# Fitting a helical minibinder to a DUF2218 domain

A protein surface that mixes aromatic rings with long, charged side chains poses a double problem. A binder must shield the nonpolar patches from water without burying any charge that lacks a partner. Here the target is a DUF2218 domain-containing protein from Marinagarivorans algicola, and the binder is a helical protein of 92 residues.

Target sequence: MMNYQKINQATAYVSSEKSGFLMAKLSRHFSHKIDVQYTEKATVMTFSIGVCKIFIEKNLLRIECASPSVDELKELMDVIKSHFDRFASKEGVTVTWS

Starting design: SEELTEEEKEKLQKEGAEKASEVLKELKEAGNKSEKLEEAIKKYLDAGGKSDELTYMLLLLIEKFIKENPNVSKKFKKDAKELIKVLDKLTQ

In silico complex, binder last:
Amino acid sequence: MMNYQKINQATAYVSSEKSGFLMAKLSRHFSHKIDVQYTEKATVMTFSIGVCKIFIEKNLLRIECASPSVDELKELMDVIKSHFDRFASKEGVTVTWS
Amino acid sequence: SEELTEEEKEKLQKEGAEKASEVLKELKEAGNKSEKLEEAIKKYLDAGGKSDELTYMLLLLIEKFIKENPNVSKKFKKDAKELIKVLDKLTQ
């Protein structure tokens, strides 16, 4: 039996000179439909299926997804990756979950 | 969408800066309702309206401000929406 204190989480790291632009673009895209709390260094996006947090330090994005269930986490991860990778296509970077 | 020429982009950037300056003035006249929006406008203007990151940041914050503050003046809302239209064209 897995420890039920274990949170369904996934993390990715993306390095890009356009990290601030990519975080802002992704955050704005979802802000029309969900609650997005945004600062220059972090965003918290609250979906019905979980929460995506992004933290930025210089050129590094740390993308964290957390959901109440494994299936919702997989769905959230797919939503985030598909949108991020499309927005980042010119930068040649993609989300790869750890 | 069709890519903007450099001339078209420069015209929109100048228009964005002009409209953002007006929105900043109006925001200050209404008091200190949003330090984050005021700072975002100032940073956008300091970059001459040419930073893509600051453009997206300003869009996010001004859209959030309008949503959270339905009682802003008609003039502010009109000017903010016109700014959003210009910034949208720059960001696709």

All structures are modeled, so every effect on binding should be read as a prediction rather than a measurement. Changes always refer to the binder, and each mutant is built on the best design so far. At first this is the starting design, which has no reliable position on the target.

## The binder's third helix and its surroundings

All told, the E3V + L60Y + E63N mutant is predicted to bind the target more weakly. It removes acids from an early loop and helix 3 and adds a bulky ring to that helix. Neither version docks convincingly, so contacts cannot explain the difference.

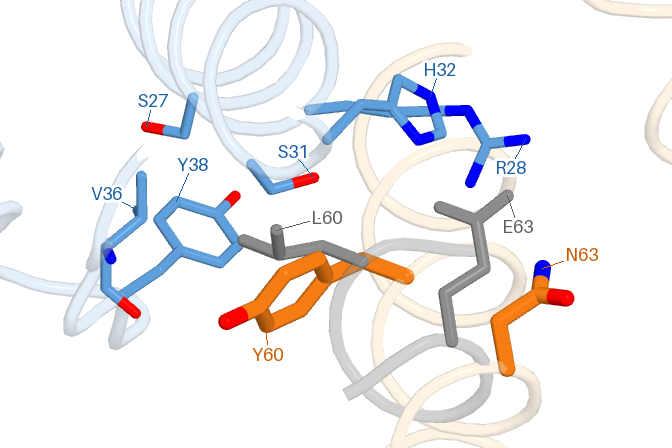
L60Y + E63N near target R28, H32 and Y38, with old side chains in gray, new ones in orange and target residues in blue. Throughout, dashed lines are the polar contacts of just the one model drawn; the text counts only contacts that most of the models share.

Carrying E3V + D52R + L60G, the modeled complex appears less stable than that of the best design so far. Helix 3 has one charge reversed and gains a glycine, which generally loosens helices. Its placement remains uncertain, as does the cause.

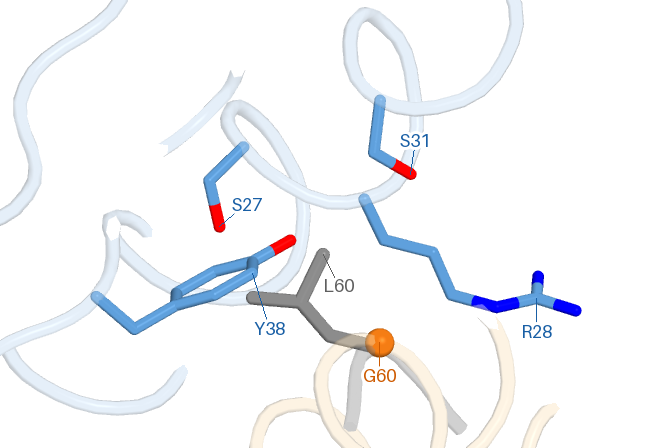
L60G with target S27, R28, S31 and Y38.

With K43Q + D52E + E63L + K64E, the complex is expected to form less readily. These changes redistribute charge over helices 2 and 3, but no defined interface emerges against which to judge them.

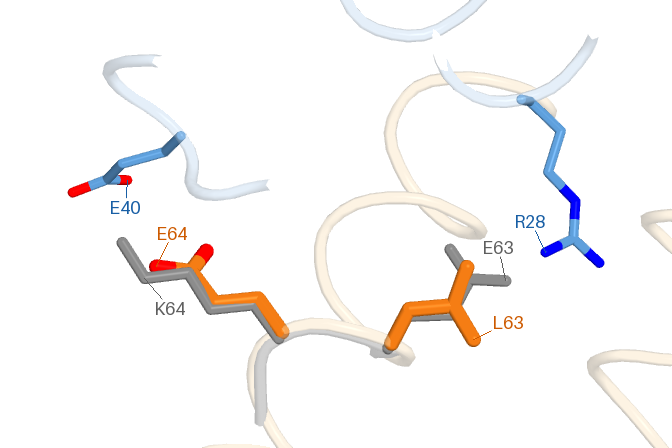
E63L + K64E near target R28 and E40, with the old binder overlaid on the new pose.

L60Q weakens predicted binding to the target. An amide costs more to remove from water than a leucine does, which could matter if this part of helix 3 becomes buried. Without a settled complex, that is only an inference.

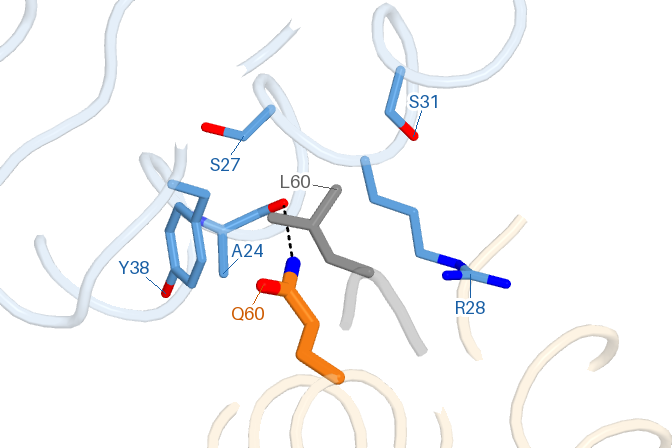
L60Q among target A24, S27, R28, S31 and Y38.

## Helix 4 and the neighboring helices

Overall, the D88Y mutant is predicted to bind more weakly. A small acid on helix 4 becomes a large, neutral ring. The binder still lacks a dependable pose, so either charge or size could be responsible.

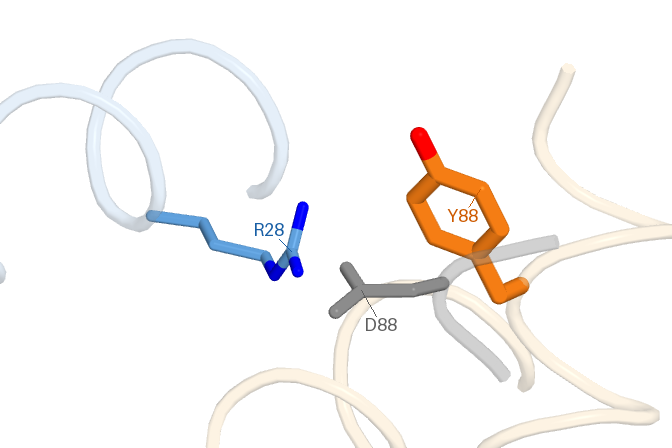
D88Y beside target R28.

Carrying Y56F + L60A + E63I + D88E, the computed complex looks less stable than that of the best design so far. Helix 3 loses a hydroxyl, some bulk and a charge, while the acid on helix 4 lengthens. No trustworthy contacts separate these effects.

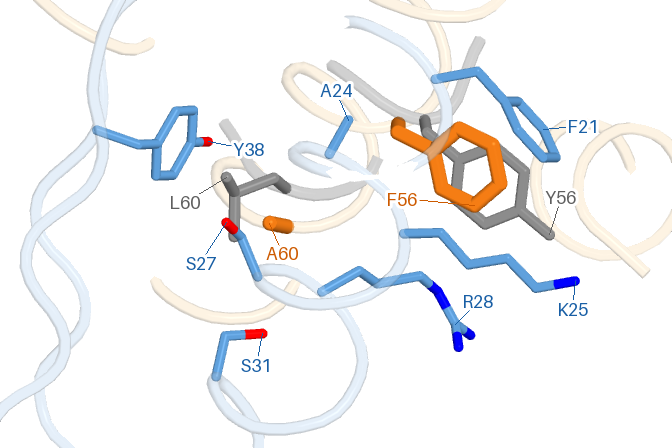
Y56F + L60A with target F21, A24, K25, R28 and Y38.

With E63Q, the complex is predicted to form less readily. Glutamine keeps nearly the shape of glutamate without its charge. This suggests that an acid is useful here on helix 3, although the uncertain docking identifies no partner for it.

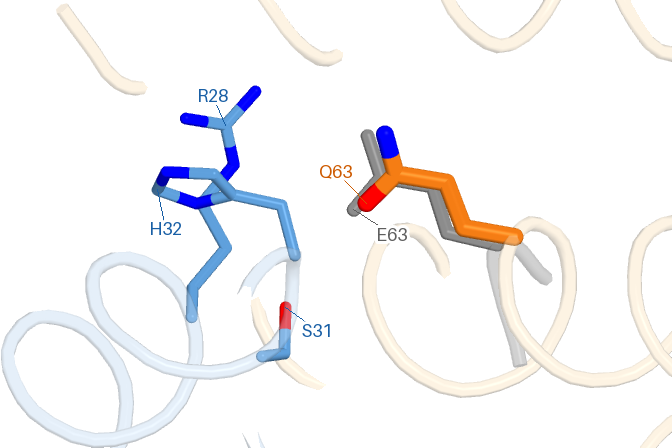
E63Q near target R28, S31 and H32.

L59E + L61V + D88M weakens modeled binding. Helix 3 gives up nonpolar bulk and acquires an acid, while helix 4 loses one. The binding geometry is still unresolved, and no single change can be blamed.

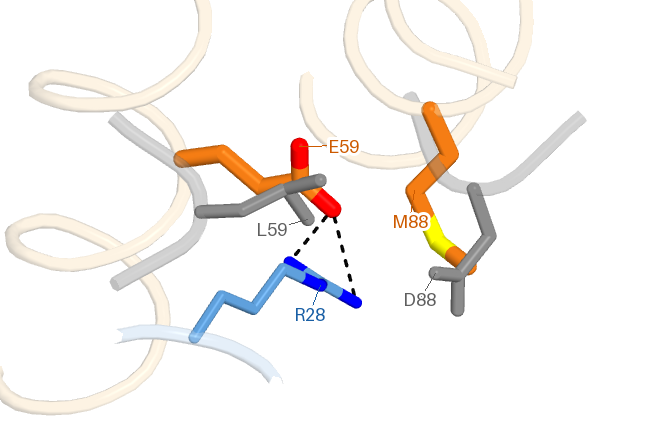
L59E + D88M around target R28.

On balance, the K43F + E63K + D88E mutant is expected to bind more weakly. It puts a ring on helix 2, reverses a charge on helix 3 and extends an acid on helix 4. The reversal fits the lesson of E63Q, but no firm contacts support that reading.

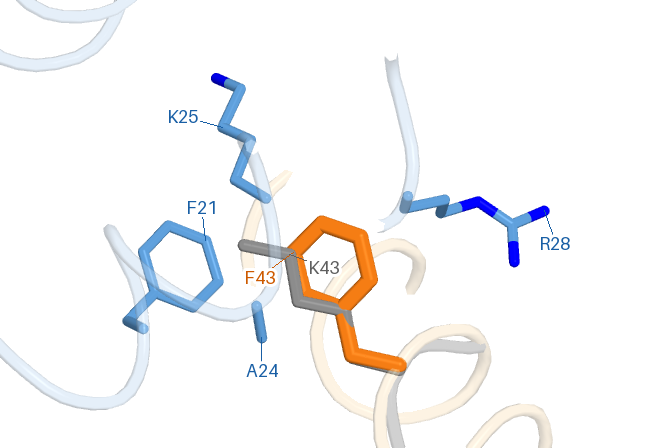
K43F near target F21, A24, K25 and R28, with the old binder overlaid on the new pose.

Carrying D52L + Y56I + I84E, the modeled complex appears less stable than that of the best design so far. Helix 3 trades an acid and a ring for aliphatic groups, and helix 4 gains a charge. No credible pose shows why this matters.

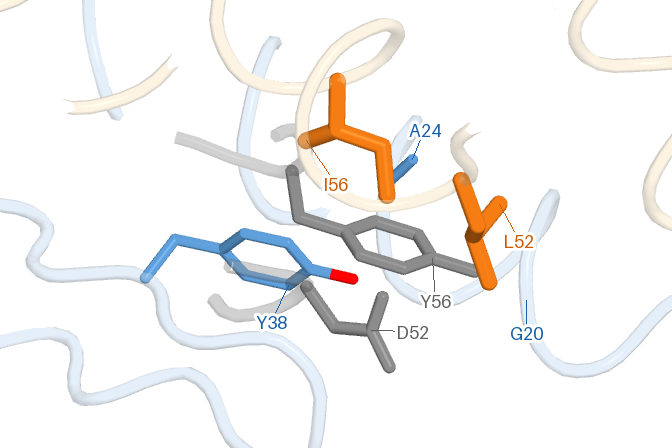
Y56I + D52L near target G20, A24 and Y38, with the old binder overlaid on the new pose.

## Helices 2 and 3

With M57Y, the complex is predicted to form about as readily as before. Exchanging a flexible side chain on helix 3 for a ring leaves the docking undefined. None of the changes up to this point is retained.

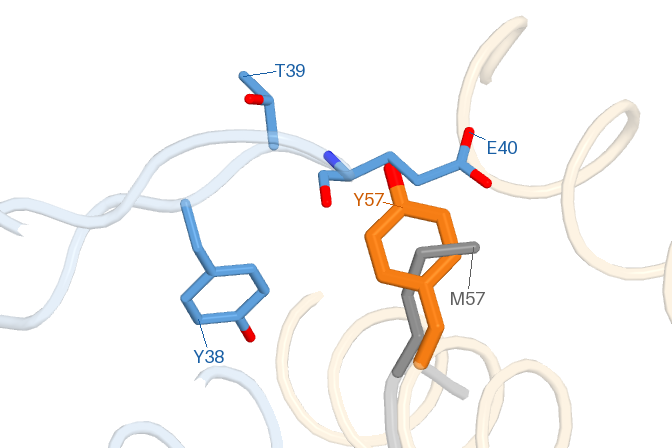
M57Y beside target Y38, T39 and E40.

K36Q + L45I + D52E + L60V greatly strengthens predicted binding, and this mutant becomes the best design so far. The binder now has a defined position. On helix 3, V60 nestles against target S27, R28 and Y38, while E52 lies against target F21. On helix 2, Q36 forms a hydrogen bond to the backbone of target Y38, and I45 makes no lasting contact with the target.

Valine may supply a compact nonpolar shape that fits between the target's helix and strand. Tyrosine and leucine could be too large, glycine and alanine too small, and glutamine too polar. L60V is never tested alone, however, and D52E also appeared in a mutant predicted to bind more weakly, so the credit belongs to the set.

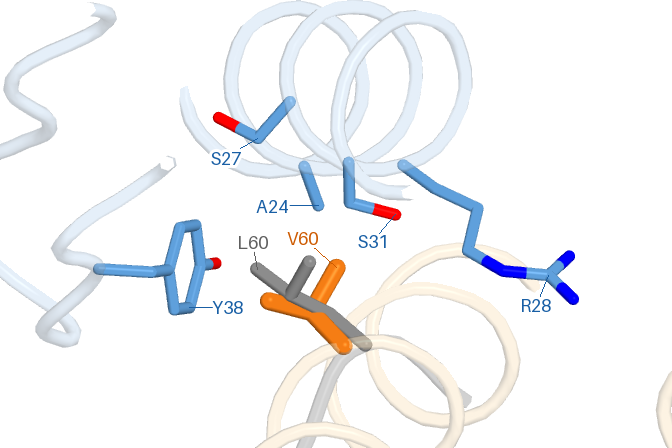
L60V among target A24, S27, R28, S31 and Y38.

All told, the E39R mutant is predicted to bind more strongly, and the change is kept. The glutamate on helix 2 had no persistent contact with the target, and the arginine only grazes target E40. So slight a contact explains little, but replacing a negative charge with a positive one near an acid plausibly improves the local electrostatics.

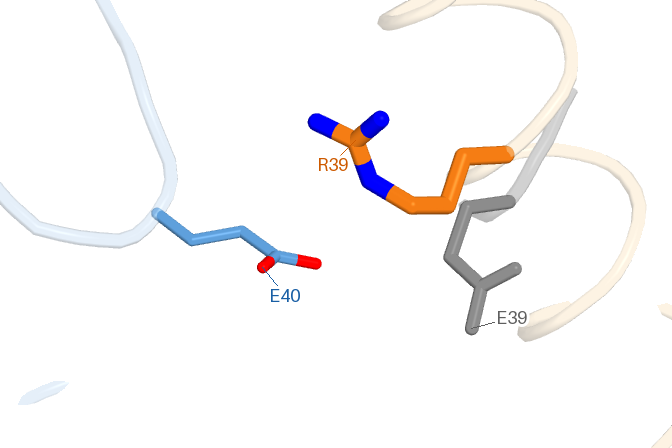
E39R near target E40.

Carrying Q36E + L59D + L61F + D88V, the modeled complex appears far less stable than that of the best design so far, and the set is discarded. Q36 had bonded to the backbone of target Y38 and rested on target T39, whereas E36 merely brushes Y38. On helix 3, D59 replaces leucine's packing against target R28 with a salt bridge, but on helix 4, V88 gives up the bridge that aspartate made to the same arginine.

F61 presses against target Y38, which leucine hardly reached, and binder T91 gains a hydrogen bond to target R28. Meanwhile, binder E53, M57 and V60 lose their packing on target F21, E40 and S27, respectively. A new ion pair may be poor compensation for disturbed packing nearby.

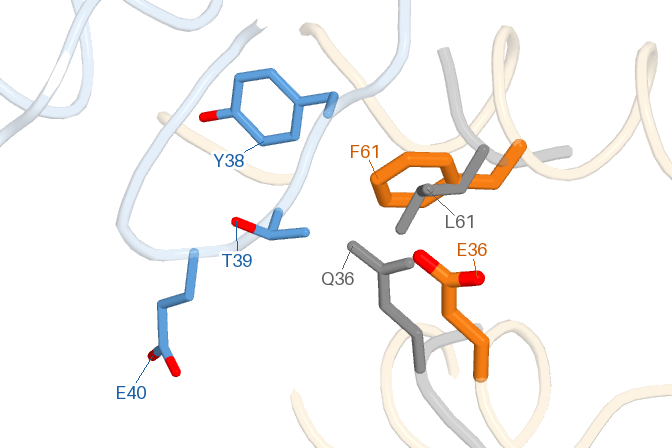
Q36E + L61F with target Y38, T39 and E40.

With Y56M + M57Q + L61F, all on helix 3, the complex is expected to form more readily, giving a new best design so far. M56 covers the same target residues as the tyrosine did: F21, A24, K25 and R28. Its flexible chain may mold well to this patch, since lysine and arginine have nonpolar stems. Q57 keeps methionine's contact with target Y38 but loses the one with target E40, and F61 again turns a glancing touch on Y38 into packing.

Elsewhere, binder V60 gains target A24 and loses S27, while binder T91 reaches target F21. Binder Q36 loses its backbone hydrogen bond and its contact with target T39, so these seem dispensable. Because L61F occurs in mutants with opposite outcomes, the pairing of aromatic rings cannot by itself account for the result.

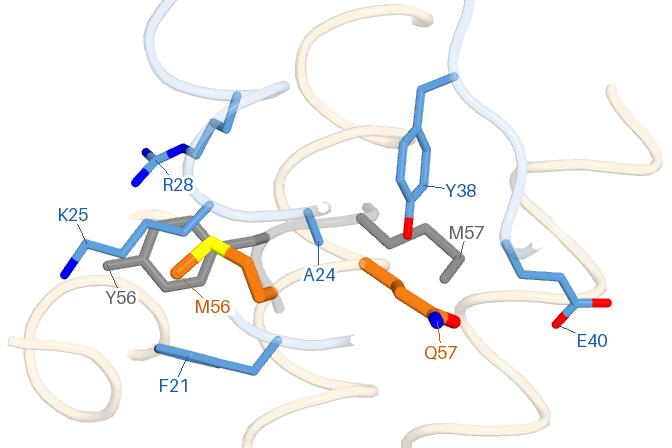
Y56M + M57Q against target F21, A24, K25, R28, Y38 and E40.

## Helix 4 and the polar rim

Q36Y + E63I + D88P + T91V greatly weakens predicted binding and is not retained. Before the changes, binder E63 and D88 both form salt bridges with target R28, and E63 also hydrogen bonds to target H32. Binder T91 rests on target F21, while Q36 just reaches target Y38.

The mutant docks in a different pose. I63 lies against target T46 and S48, and P88 against target Q37 and V44. V91 contacts target V44 and K53, with a backbone hydrogen bond to the latter, and Y36 has no steady partner. Removing both acids from around the arginine probably undermines the original arrangement, though proline may also distort helix 4.

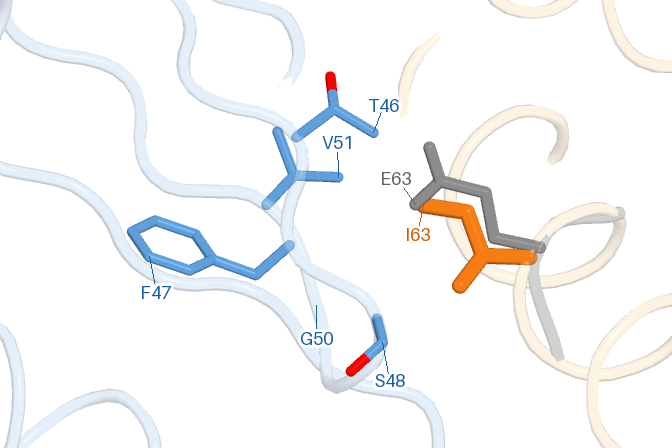
E63I near target T46, F47 and S48, with the old binder overlaid on the new pose.

Overall, the K78E mutant is predicted to bind about as well as the best design so far, and it is not adopted. Neither side chain at this helix 4 position makes sustained contact with the target, which probably explains why a full charge reversal matters so little.

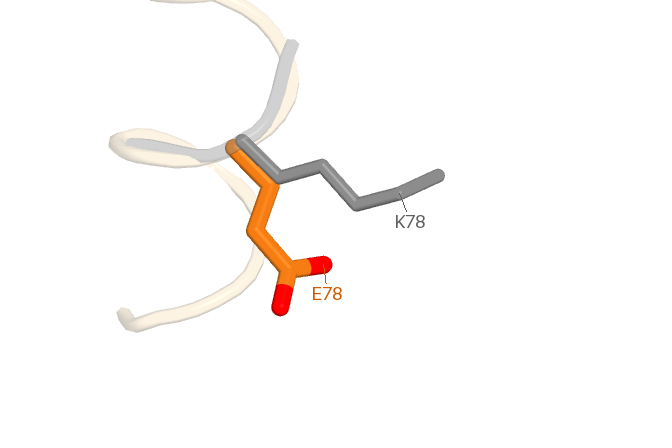
K78E, with no target residue close enough to be drawn.

Carrying E52W + Q57H + L59E + K64T, the modeled complex appears far less stable than that of the best design so far, and these changes are dropped. Beforehand, binder E52 forms a salt bridge with target K18 and lies against target F21. Binder Q57 and L59 rest on target Y38 and R28, respectively, and K64 skims target Q37. Afterward, no reliable pose remains. Tryptophan cannot supply the salt bridge, and glutamate is a poor substitute for leucine's nonpolar surface, but the individual costs are unknown.

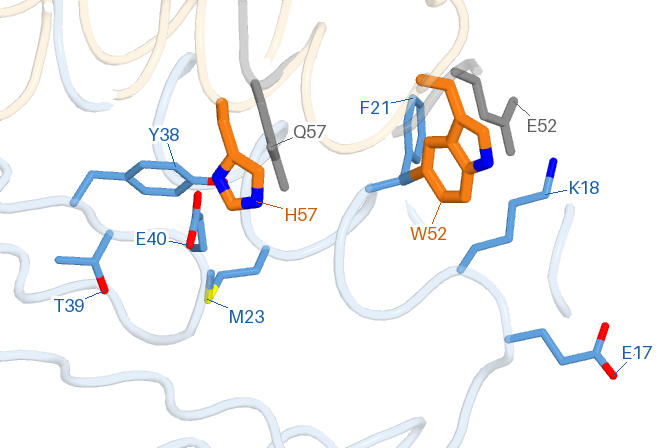
Q57H + E52W near target K18, F21, Y38 and E40.

## What this target wants from a binder

The best design overall carries K36Q + E39R + L45I + D52E + Y56M + M57Q + L60V + L61F. It has a confidently modeled interface and is predicted to bind far better than the starting design.

Final design: SEELTEEEKEKLQKEGAEKASEVLKELKEAGNKSEQLERAIKKYIDAGGKSEELTMQLLVFIEKFIKENPNVSKKFKKDAKELIKVLDKLTQ

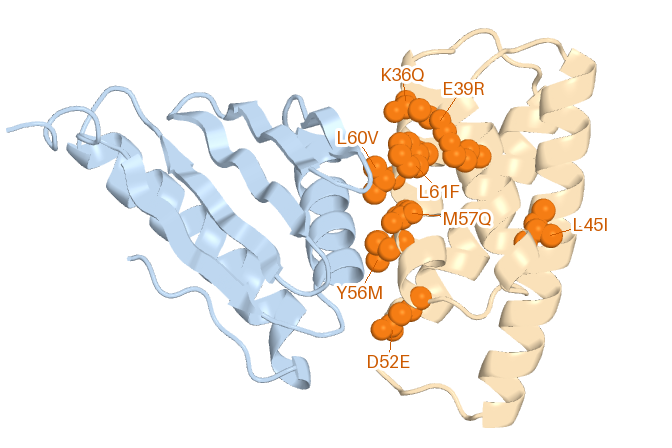
The whole final complex, with the target in pale blue, the binder in pale orange and side chains that differ from the start as orange spheres.

The predictions favor a largely nonpolar center on binder helix 3. Flexible M56 spans target F21, A24, K25 and R28, compact V60 sits between target A24, R28 and Y38, and L59 lies along R28. Binder Q57 and aromatic F61 cover target Y38, while binder T91 adds packing on target F21. These assignments come mostly from combined changes, so they describe a compatible set rather than separate requirements.

Around this center, the models favor complementary charges. Binder E63 and D88 pair with target R28, binder E52 with target K18, and binder E3 with target K90. Near target E40 they favor positive side chains, with binder K43 forming a salt bridge and R39 supported by a single change.

The predictions argue against removing the acid at binder position 63 or 88. More tentatively, they disfavor an acid at 59 and a bulky, polar or very small residue at 60.